# Mutating a nanobody against a GntR-type helix-turn-helix protein

The target is an HTH gntR-type domain-containing protein from an unclassified Amycolatopsis.

Target sequence: METGTAGLAPFERIAETVRRAIARGDLKPGDQLPTNRQFAAQHGVSVSTGVKALSLLQEAGWLVSRASIGVFVADSPPADDVPVTLGGLRQQVADLTAVVDKLQQRLTALETASTTRTAE

Starting nanobody, numbered sequentially along the chain: QVQLVESGGGLVQAGGSLRLSCAASGSGIRIGTMGWYRQAPGKQRDFLAVILSDGRTDYADSVKGRFTISRDNAKNTAYLQMNSLKVEDTAVYYCAATPERNFLKLYWGQGTQVTVSS

The two are predicted to dock like this:
Amino acid sequence: METGTAGLAPFERIAETVRRAIARGDLKPGDQLPTNRQFAAQHGVSVSTGVKALSLLQEAGWLVSRASIGVFVADSPPADDVPVTLGGLRQQVADLTAVVDKLQQRLTALETASTTRTAE
Amino acid sequence: QVQLVESGGGLVQAGGSLRLSCAASGSGIRIGTMGWYRQAPGKQRDFLAVILSDGRTDYADSVKGRFTISRDNAKNTAYLQMNSLKVEDTAVYYCAATPERNFLKLYWGQGTQVTVSS
Repeated sequence: METGTAGLAPFERIAETVRRAIARGDLKPGDQLPTNRQFAAQHGVSVSTGVKALSLLQEAGWLVSRASIGVFVADSPPADDVPVTLGGLRQQVADLTAVVDKLQQRLTALETASTTRTAE
Repeated sequence: QVQLVESGGGLVQAGGSLRLSCAASGSGIRIGTMGWYRQAPGKQRDFLAVILSDGRTDYADSVKGRFTISRDNAKNTAYLQMNSLKVEDTAVYYCAATPERNFLKLYWGQGTQVTVSS
């Protein structure tokens, strides 16, 4: 039974998707996000779950809400690639650990192949 | 970029029907989610219906049973069939869409007027 994942809640996955889109430039300052109803429908979640995800991004400075108009990418969003939830941070650490483990295995395989070549 | 153009609005008597169209254009675009909204004078813009690329739909309770959203993916066009129209349906109707490639960026049309006379 492997429990390497902290168990990302739907709102955590959704928040990270939006944050990464902003960080990599797919969403730009001033761009409008889908309405609460379209956003929830897109992600297959309740409106309250979608709003929870967007609220975390607003609190962290990635998004700004304009009353009666919608939710927009902030004019000066954070510059770093840091998740806005504890679950997101835990997942990022787990993913990096898995990449390091995989690279170590590949390095070991290359070192073994190199030492066996001397028997030729 | 995505451009959305609504058409089909106009003047209609109460009890009548109208069919709105929203054509999306742009170089090589495929549209993901399309939705319809309306705004009456002095009021907030209200959600009416949304259709996903796989055809799933959702409706506001206020229009369920009277309005039907559909889409033609080959034409990048969404439709709103409005039946049994009432004076309170008078508003500017807007479509809004997200491209598949940038599903988090919302684009709006300029709107089309629907006026329902008693």

Every structure and every verdict on binding here comes from computation, not from measurement.

## CDR1 and CDR3 around target P34, Q38 and Q42

Round 1 mutates T to D at position 98, in the binder's CDR3, where the threonine rests against target P34. The result is a large predicted loss, and the starting design remains the incumbent. The variant cannot be placed reliably on the target. A plausible reason is that a carboxylate beside a proline ring gives up water without finding a compensating charge.

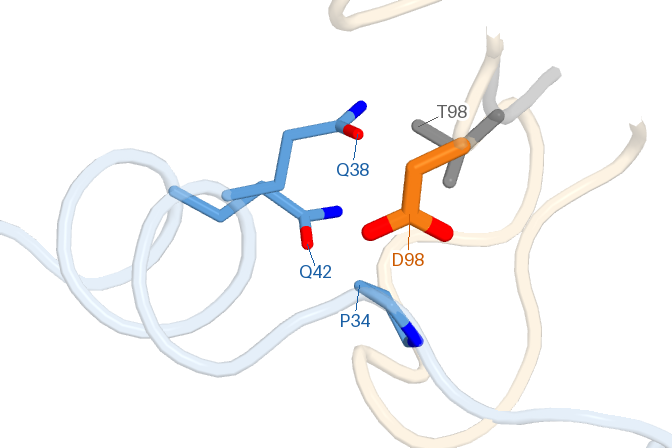
T to D at binder position 98, laid onto the earlier pose, with the old side chain gray, the new one orange and target P34, Q38 and Q42 blue. The close-ups each come from a single predicted structure, whose polar contacts are dashed; the text counts only contacts that most of the models share.

Round 2 combines T to L at position 33, in CDR1, with T to Q at position 98. The first threonine lies against target Q38 and Q42, the second against target P34. The pair is predicted to be strongly deleterious and is dropped. No dependable complex emerges, and neither mutation can be blamed alone, although both losses so far put a larger polar group at 98.

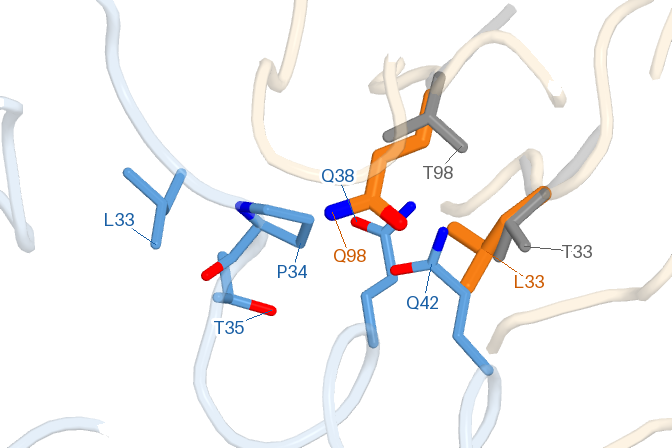
T to L at 33 and T to Q at 98, overlaid on the earlier pose near target P34, Q38 and Q42.

Round 3 makes T to Q at position 33, again facing target Q38 and Q42, and F to P at position 103, where the CDR3 backbone hydrogen-bonds to target Q42. Together they are expected to enhance affinity, and both enter the incumbent. Binder Q33 hydrogen-bonds to the backbone and side chain of target Q38, and framework Y37 now packs against that glutamine too. Binder P103 keeps the backbone bond. The gain could come from the added polar contacts or from proline stiffening the loop; this round cannot separate them.

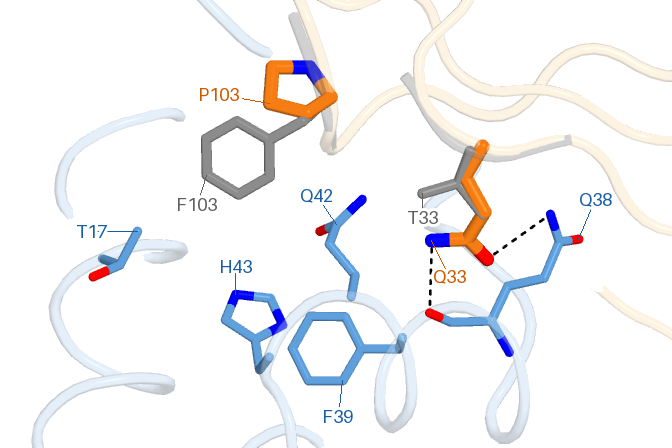
T to Q at 33 and F to P at 103, with target Q38, F39, Q42 and H43.

## Contacts with the target's loop and A41

In round 4 the mutation is L to R at position 106. This CDR3 leucine pairs its backbone with that of target Q32 and lies across target Q32, L33 and P34. Arginine is expected to reduce affinity sharply, so leucine stays. There is no trustworthy pose to inspect, but a long, charged side chain probably suits this close packing poorly and may disturb the backbone pairing.

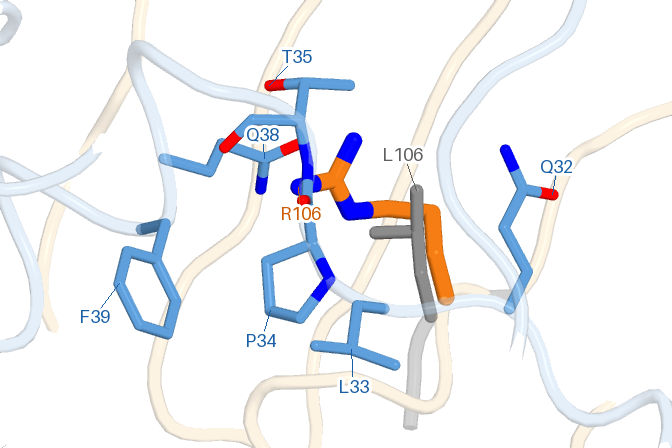
L to R at 106, superimposed on the earlier pose beside target Q32, L33 and P34.

Round 5 pairs L to R at position 52, in CDR2, with N to G at position 102, in CDR3. The leucine touches target A41, and the asparagine hydrogen-bonds to the backbone of target D26. A large predicted loss leaves the incumbent unchanged, and the variant's binding mode is uncertain. Arginine may be a poor partner for alanine's methyl group, glycine may loosen the loop, or both.

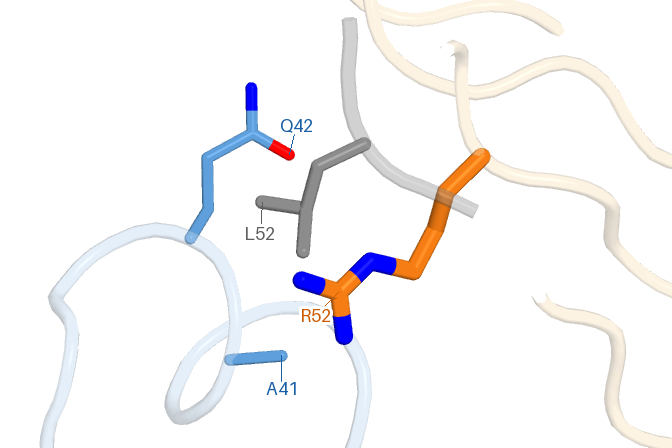
L to R at 52, with target A41 and Q42.

## CDR3 against the target's helices and D26

Round 6 changes L to Y at position 104, where the leucine sits in a hydrophobic patch formed by target V18, L27 and F39. This is predicted to be beneficial and is carried forward. Tyrosine keeps those contacts, extends to target T17, A21 and H43, and hydrogen-bonds to the histidine. Binder Q33 also gains a hydrogen bond to target Q42. The site appears to have room that leucine leaves unfilled, with a polar rim suited to a hydroxyl.

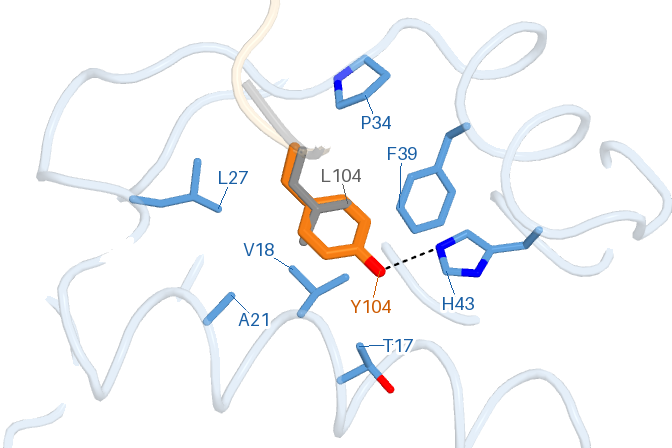
L to Y at 104, among target T17, V18, A21, L27, F39 and H43.

Round 7 takes Y to S at position 104, replacing the ring that spans this patch and reaches target H43. Serine is predicted to be severely deleterious, and tyrosine is retained. The variant has no convincing docked arrangement. Serine still offers a hydroxyl, but is presumably too short to cover the hydrophobic surface or reach the histidine.

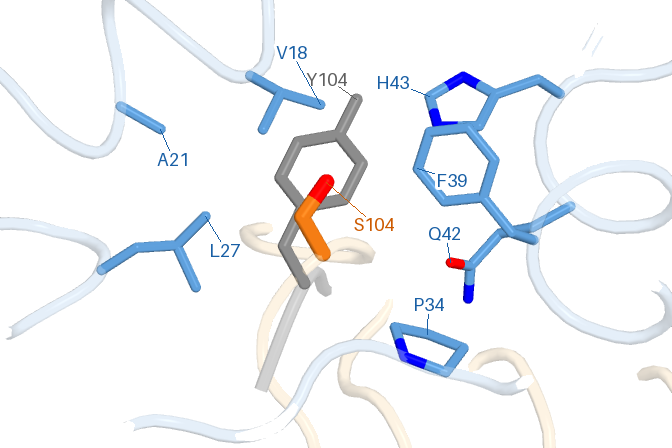
Y to S at 104, with target V18, L27, F39 and H43.

Round 8 introduces N to Y at position 102, removing the asparagine that bonds to the backbone of target D26. The outcome is a predicted gain, and this variant becomes the incumbent. The tyrosine leans on target D26 without that hydrogen bond. Binder K105 picks up contact with target L27, while binder T98 loses target P34. A small resettling of CDR3 may therefore matter as much as the ring itself.

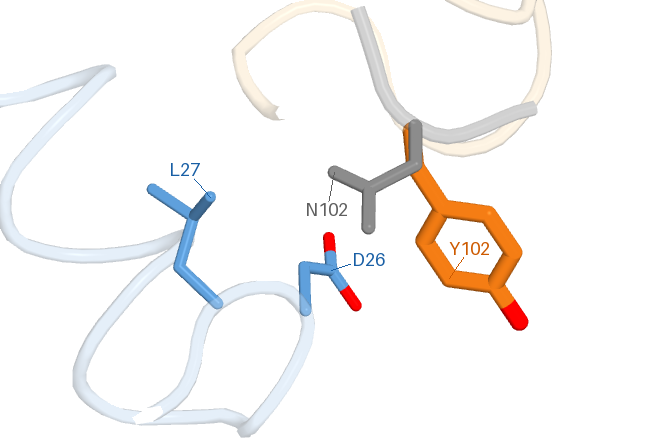
N to Y at 102, beside target D26 and L27.

## The partners of target A41, D26 and Q38

Round 9 tests L to K at position 52, the leucine that covers target A41. Predicted affinity falls steeply, and the mutation is discarded. No well-defined complex is obtained. With position 52 changed alone, the likely lesson is that this spot prefers a nonpolar side chain to a long cation, which would also fit round 5.

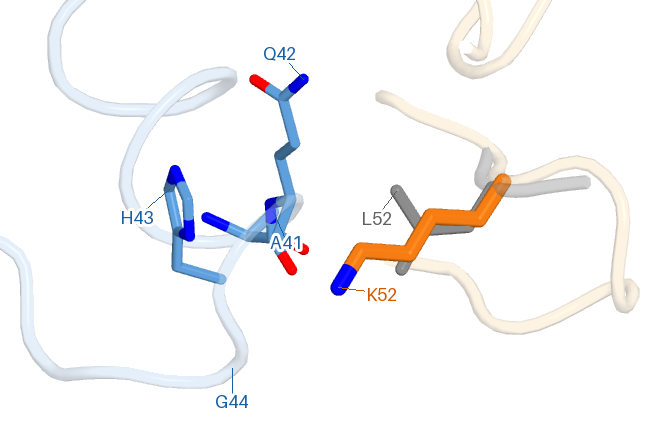
L to K at 52, laid onto the earlier pose near target A41, Q42, H43 and G44.

Round 10 makes Y to K at position 102, where the ring lies against target D26. The change is predicted to be neutral, and the incumbent keeps tyrosine. Lysine only grazes the aspartate and forms no salt bridge despite the opposite charges. The ring thus seems dispensable, and the contacts do not explain why lysine does as well.

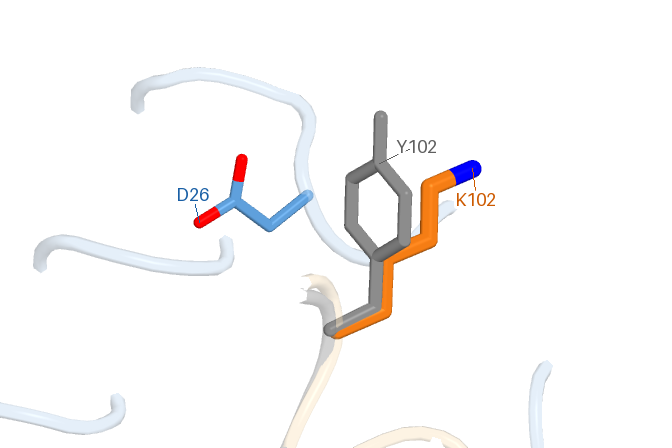
Y to K at 102, next to target D26.

Round 11 reverts Q to T at position 33, removing the glutamine that hydrogen-bonds to target Q38 and Q42. Expected affinity is about the same, so glutamine stays. Threonine packs against both target residues, and binder T98 gains a hydrogen bond to target Q42. Binder Y37 and Y104 lose their packing against target Q38 and Q42, respectively. The two arrangements seem interchangeable, which hints that proline mattered more in round 3, though the background has since changed.

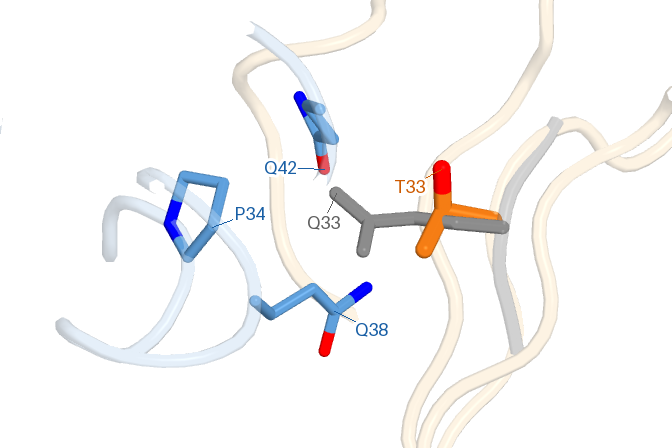
Q to T at 33, with target P34, Q38 and Q42.

## CDR3 beside target Q42

Round 12 restores two starting residues, with Y to N at position 102 and P to F at position 103. The tyrosine contacts target D26, and the proline's backbone bonds to target Q42. This brings a large predicted loss and is not kept. Yet asparagine recovers its bond to the backbone of target D26, and phenylalanine keeps the backbone bond while packing against target Q42 and H43. Elsewhere, binder T98 regains target P34, binder Q33 loses a hydrogen bond to target Q38, and binder Y104 loses touch with target Q42. These exchanges do not readily explain so large a drop; loop conformation may.

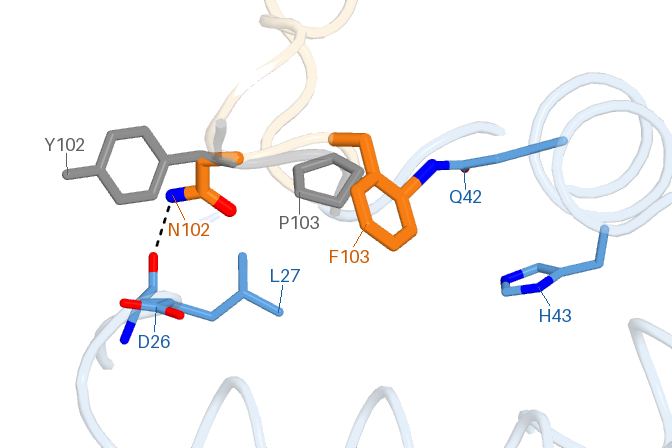
Y to N at 102 and P to F at 103, with target D26, L27, Q42 and H43.

Round 13 changes only P to Y at position 103, whose contact is the backbone bond to target Q42. The mutation is expected to reduce affinity greatly, and proline remains. The variant finds no reliable position on the target. Together with round 12, this suggests that proline's restricted backbone shapes CDR3 in a way an aromatic residue does not, perhaps helping to seat binder Y104.

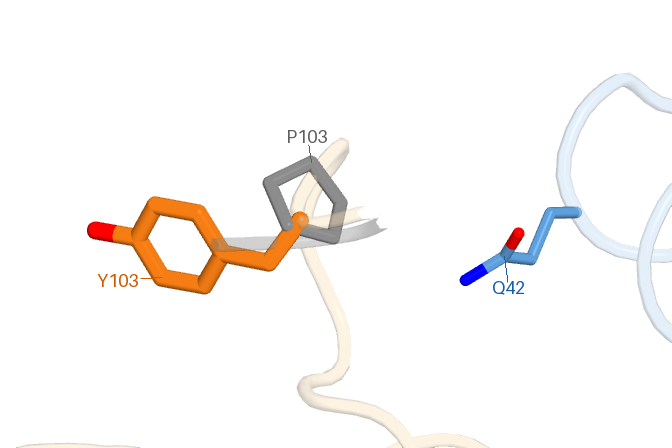
P to Y at 103, beside target Q42.

## CDR1 and CDR2 along the target's Q38 helix

Round 14 mutates G to N at position 35, a CDR1 glycine in marginal contact with target Q38. It is predicted to be highly deleterious and is set aside. Without a credible pose the reason is conjecture, but the absence of a side chain here may be what leaves room for the target's glutamine.

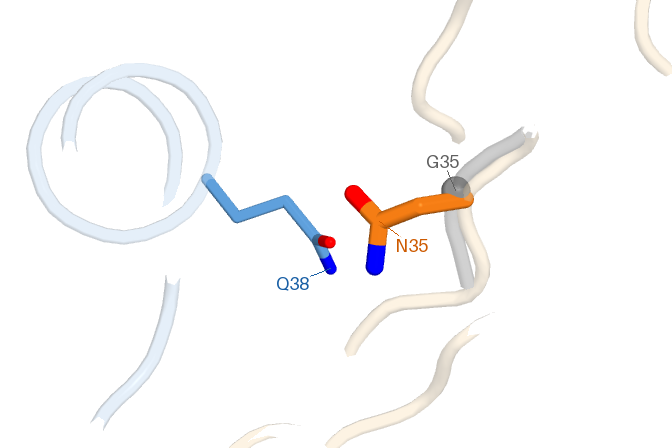
G to N at 35, overlaid on the earlier pose next to target Q38.

Round 15 combines Q to T at position 33 with L to K at position 52. The glutamine bonds to target Q38 and Q42, and the leucine meets target A41. The predicted loss is large, and the incumbent stands. Binder T33 hydrogen-bonds to both glutamines, and binder K52 to the backbone of target A41. Binder A96 and P99 gain backbone bonds to the helix, but binder Y59, Y102 and P103 lose their respective contacts with target R37, D26 and Q42. Rounds 9 and 11 point to lysine as the likely cause. New hydrogen bonds need not make up for a rearranged interface.

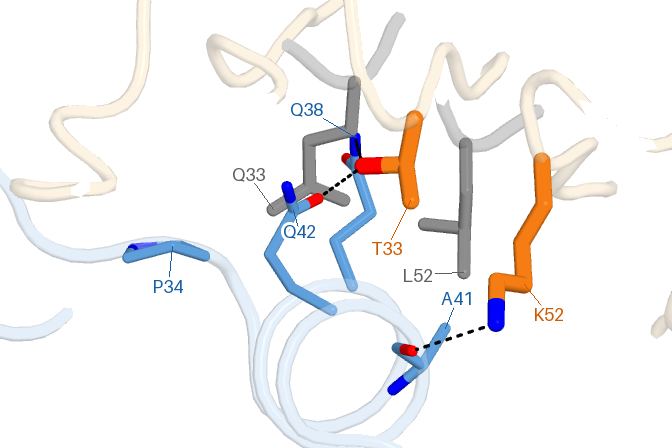
Q to T at 33 and L to K at 52, with target P34, Q38, A41 and Q42.

Round 16 makes G to N at position 32, a CDR1 glycine with no persistent target contact. The effect is predicted to be neutral, so the glycine is kept. Asparagine hydrogen-bonds to target Q42, while binder Y104 loses its packing against that residue. The new bond may simply offset the lost contact and the cost of shedding water.

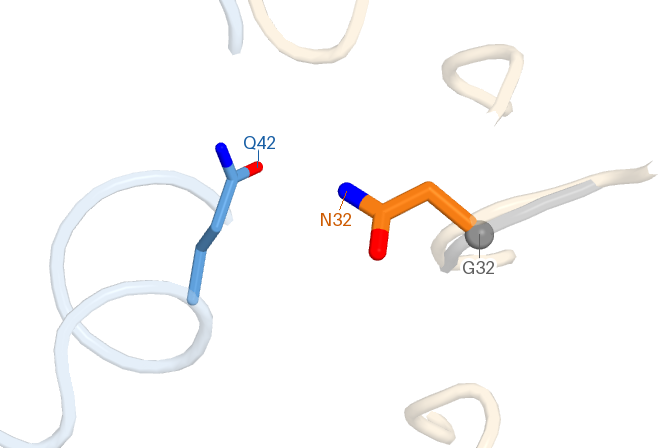
G to N at 32, beside target Q42.

## What the target wants from a binder

The best design is the incumbent from round 8, a large predicted gain over the start. It carries T to Q at position 33, N to Y at 102, F to P at 103 and L to Y at 104.

Final sequence: QVQLVESGGGLVQAGGSLRLSCAASGSGIRIGQMGWYRQAPGKQRDFLAVILSDGRTDYADSVKGRFTISRDNAKNTAYLQMNSLKVEDTAVYYCAATPERYPYKLYWGQGTQVTVSS

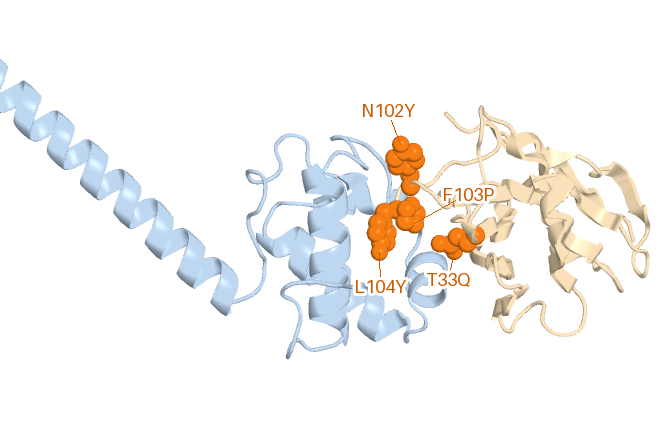
The whole final complex, with the target pale blue, the binder pale orange and the side chains that differ from the start as orange spheres.

The predictions favor an interface built around CDR3. Binder position 104 does best with tyrosine, which covers target V18, L27 and F39 and bonds to target H43. Proline is preferred at 103, and leucine at 106 lies along target Q32 to P34. Against the target's Q38 helix, the binder should keep a nonpolar residue at 52 and glycine at 35, with a small, uncharged threonine at 98.

Several binder residues that were never mutated also support the modelled complex. D58 and K105 form salt bridges with target R37 and D31, respectively, while framework Y37, F47 and W108 meet the target between Q32 and Q38. There is latitude at binder positions 32 (glycine or asparagine), 33 (glutamine or threonine) and 102 (tyrosine or lysine).

The predictions argue against positive charge at binder positions 52 and 106, aspartate at 98, asparagine at 35, an aromatic residue at 103 and a small one at 104. Overall, they seem to favor a filled hydrophobic patch and a well-shaped loop over extra hydrogen bonds.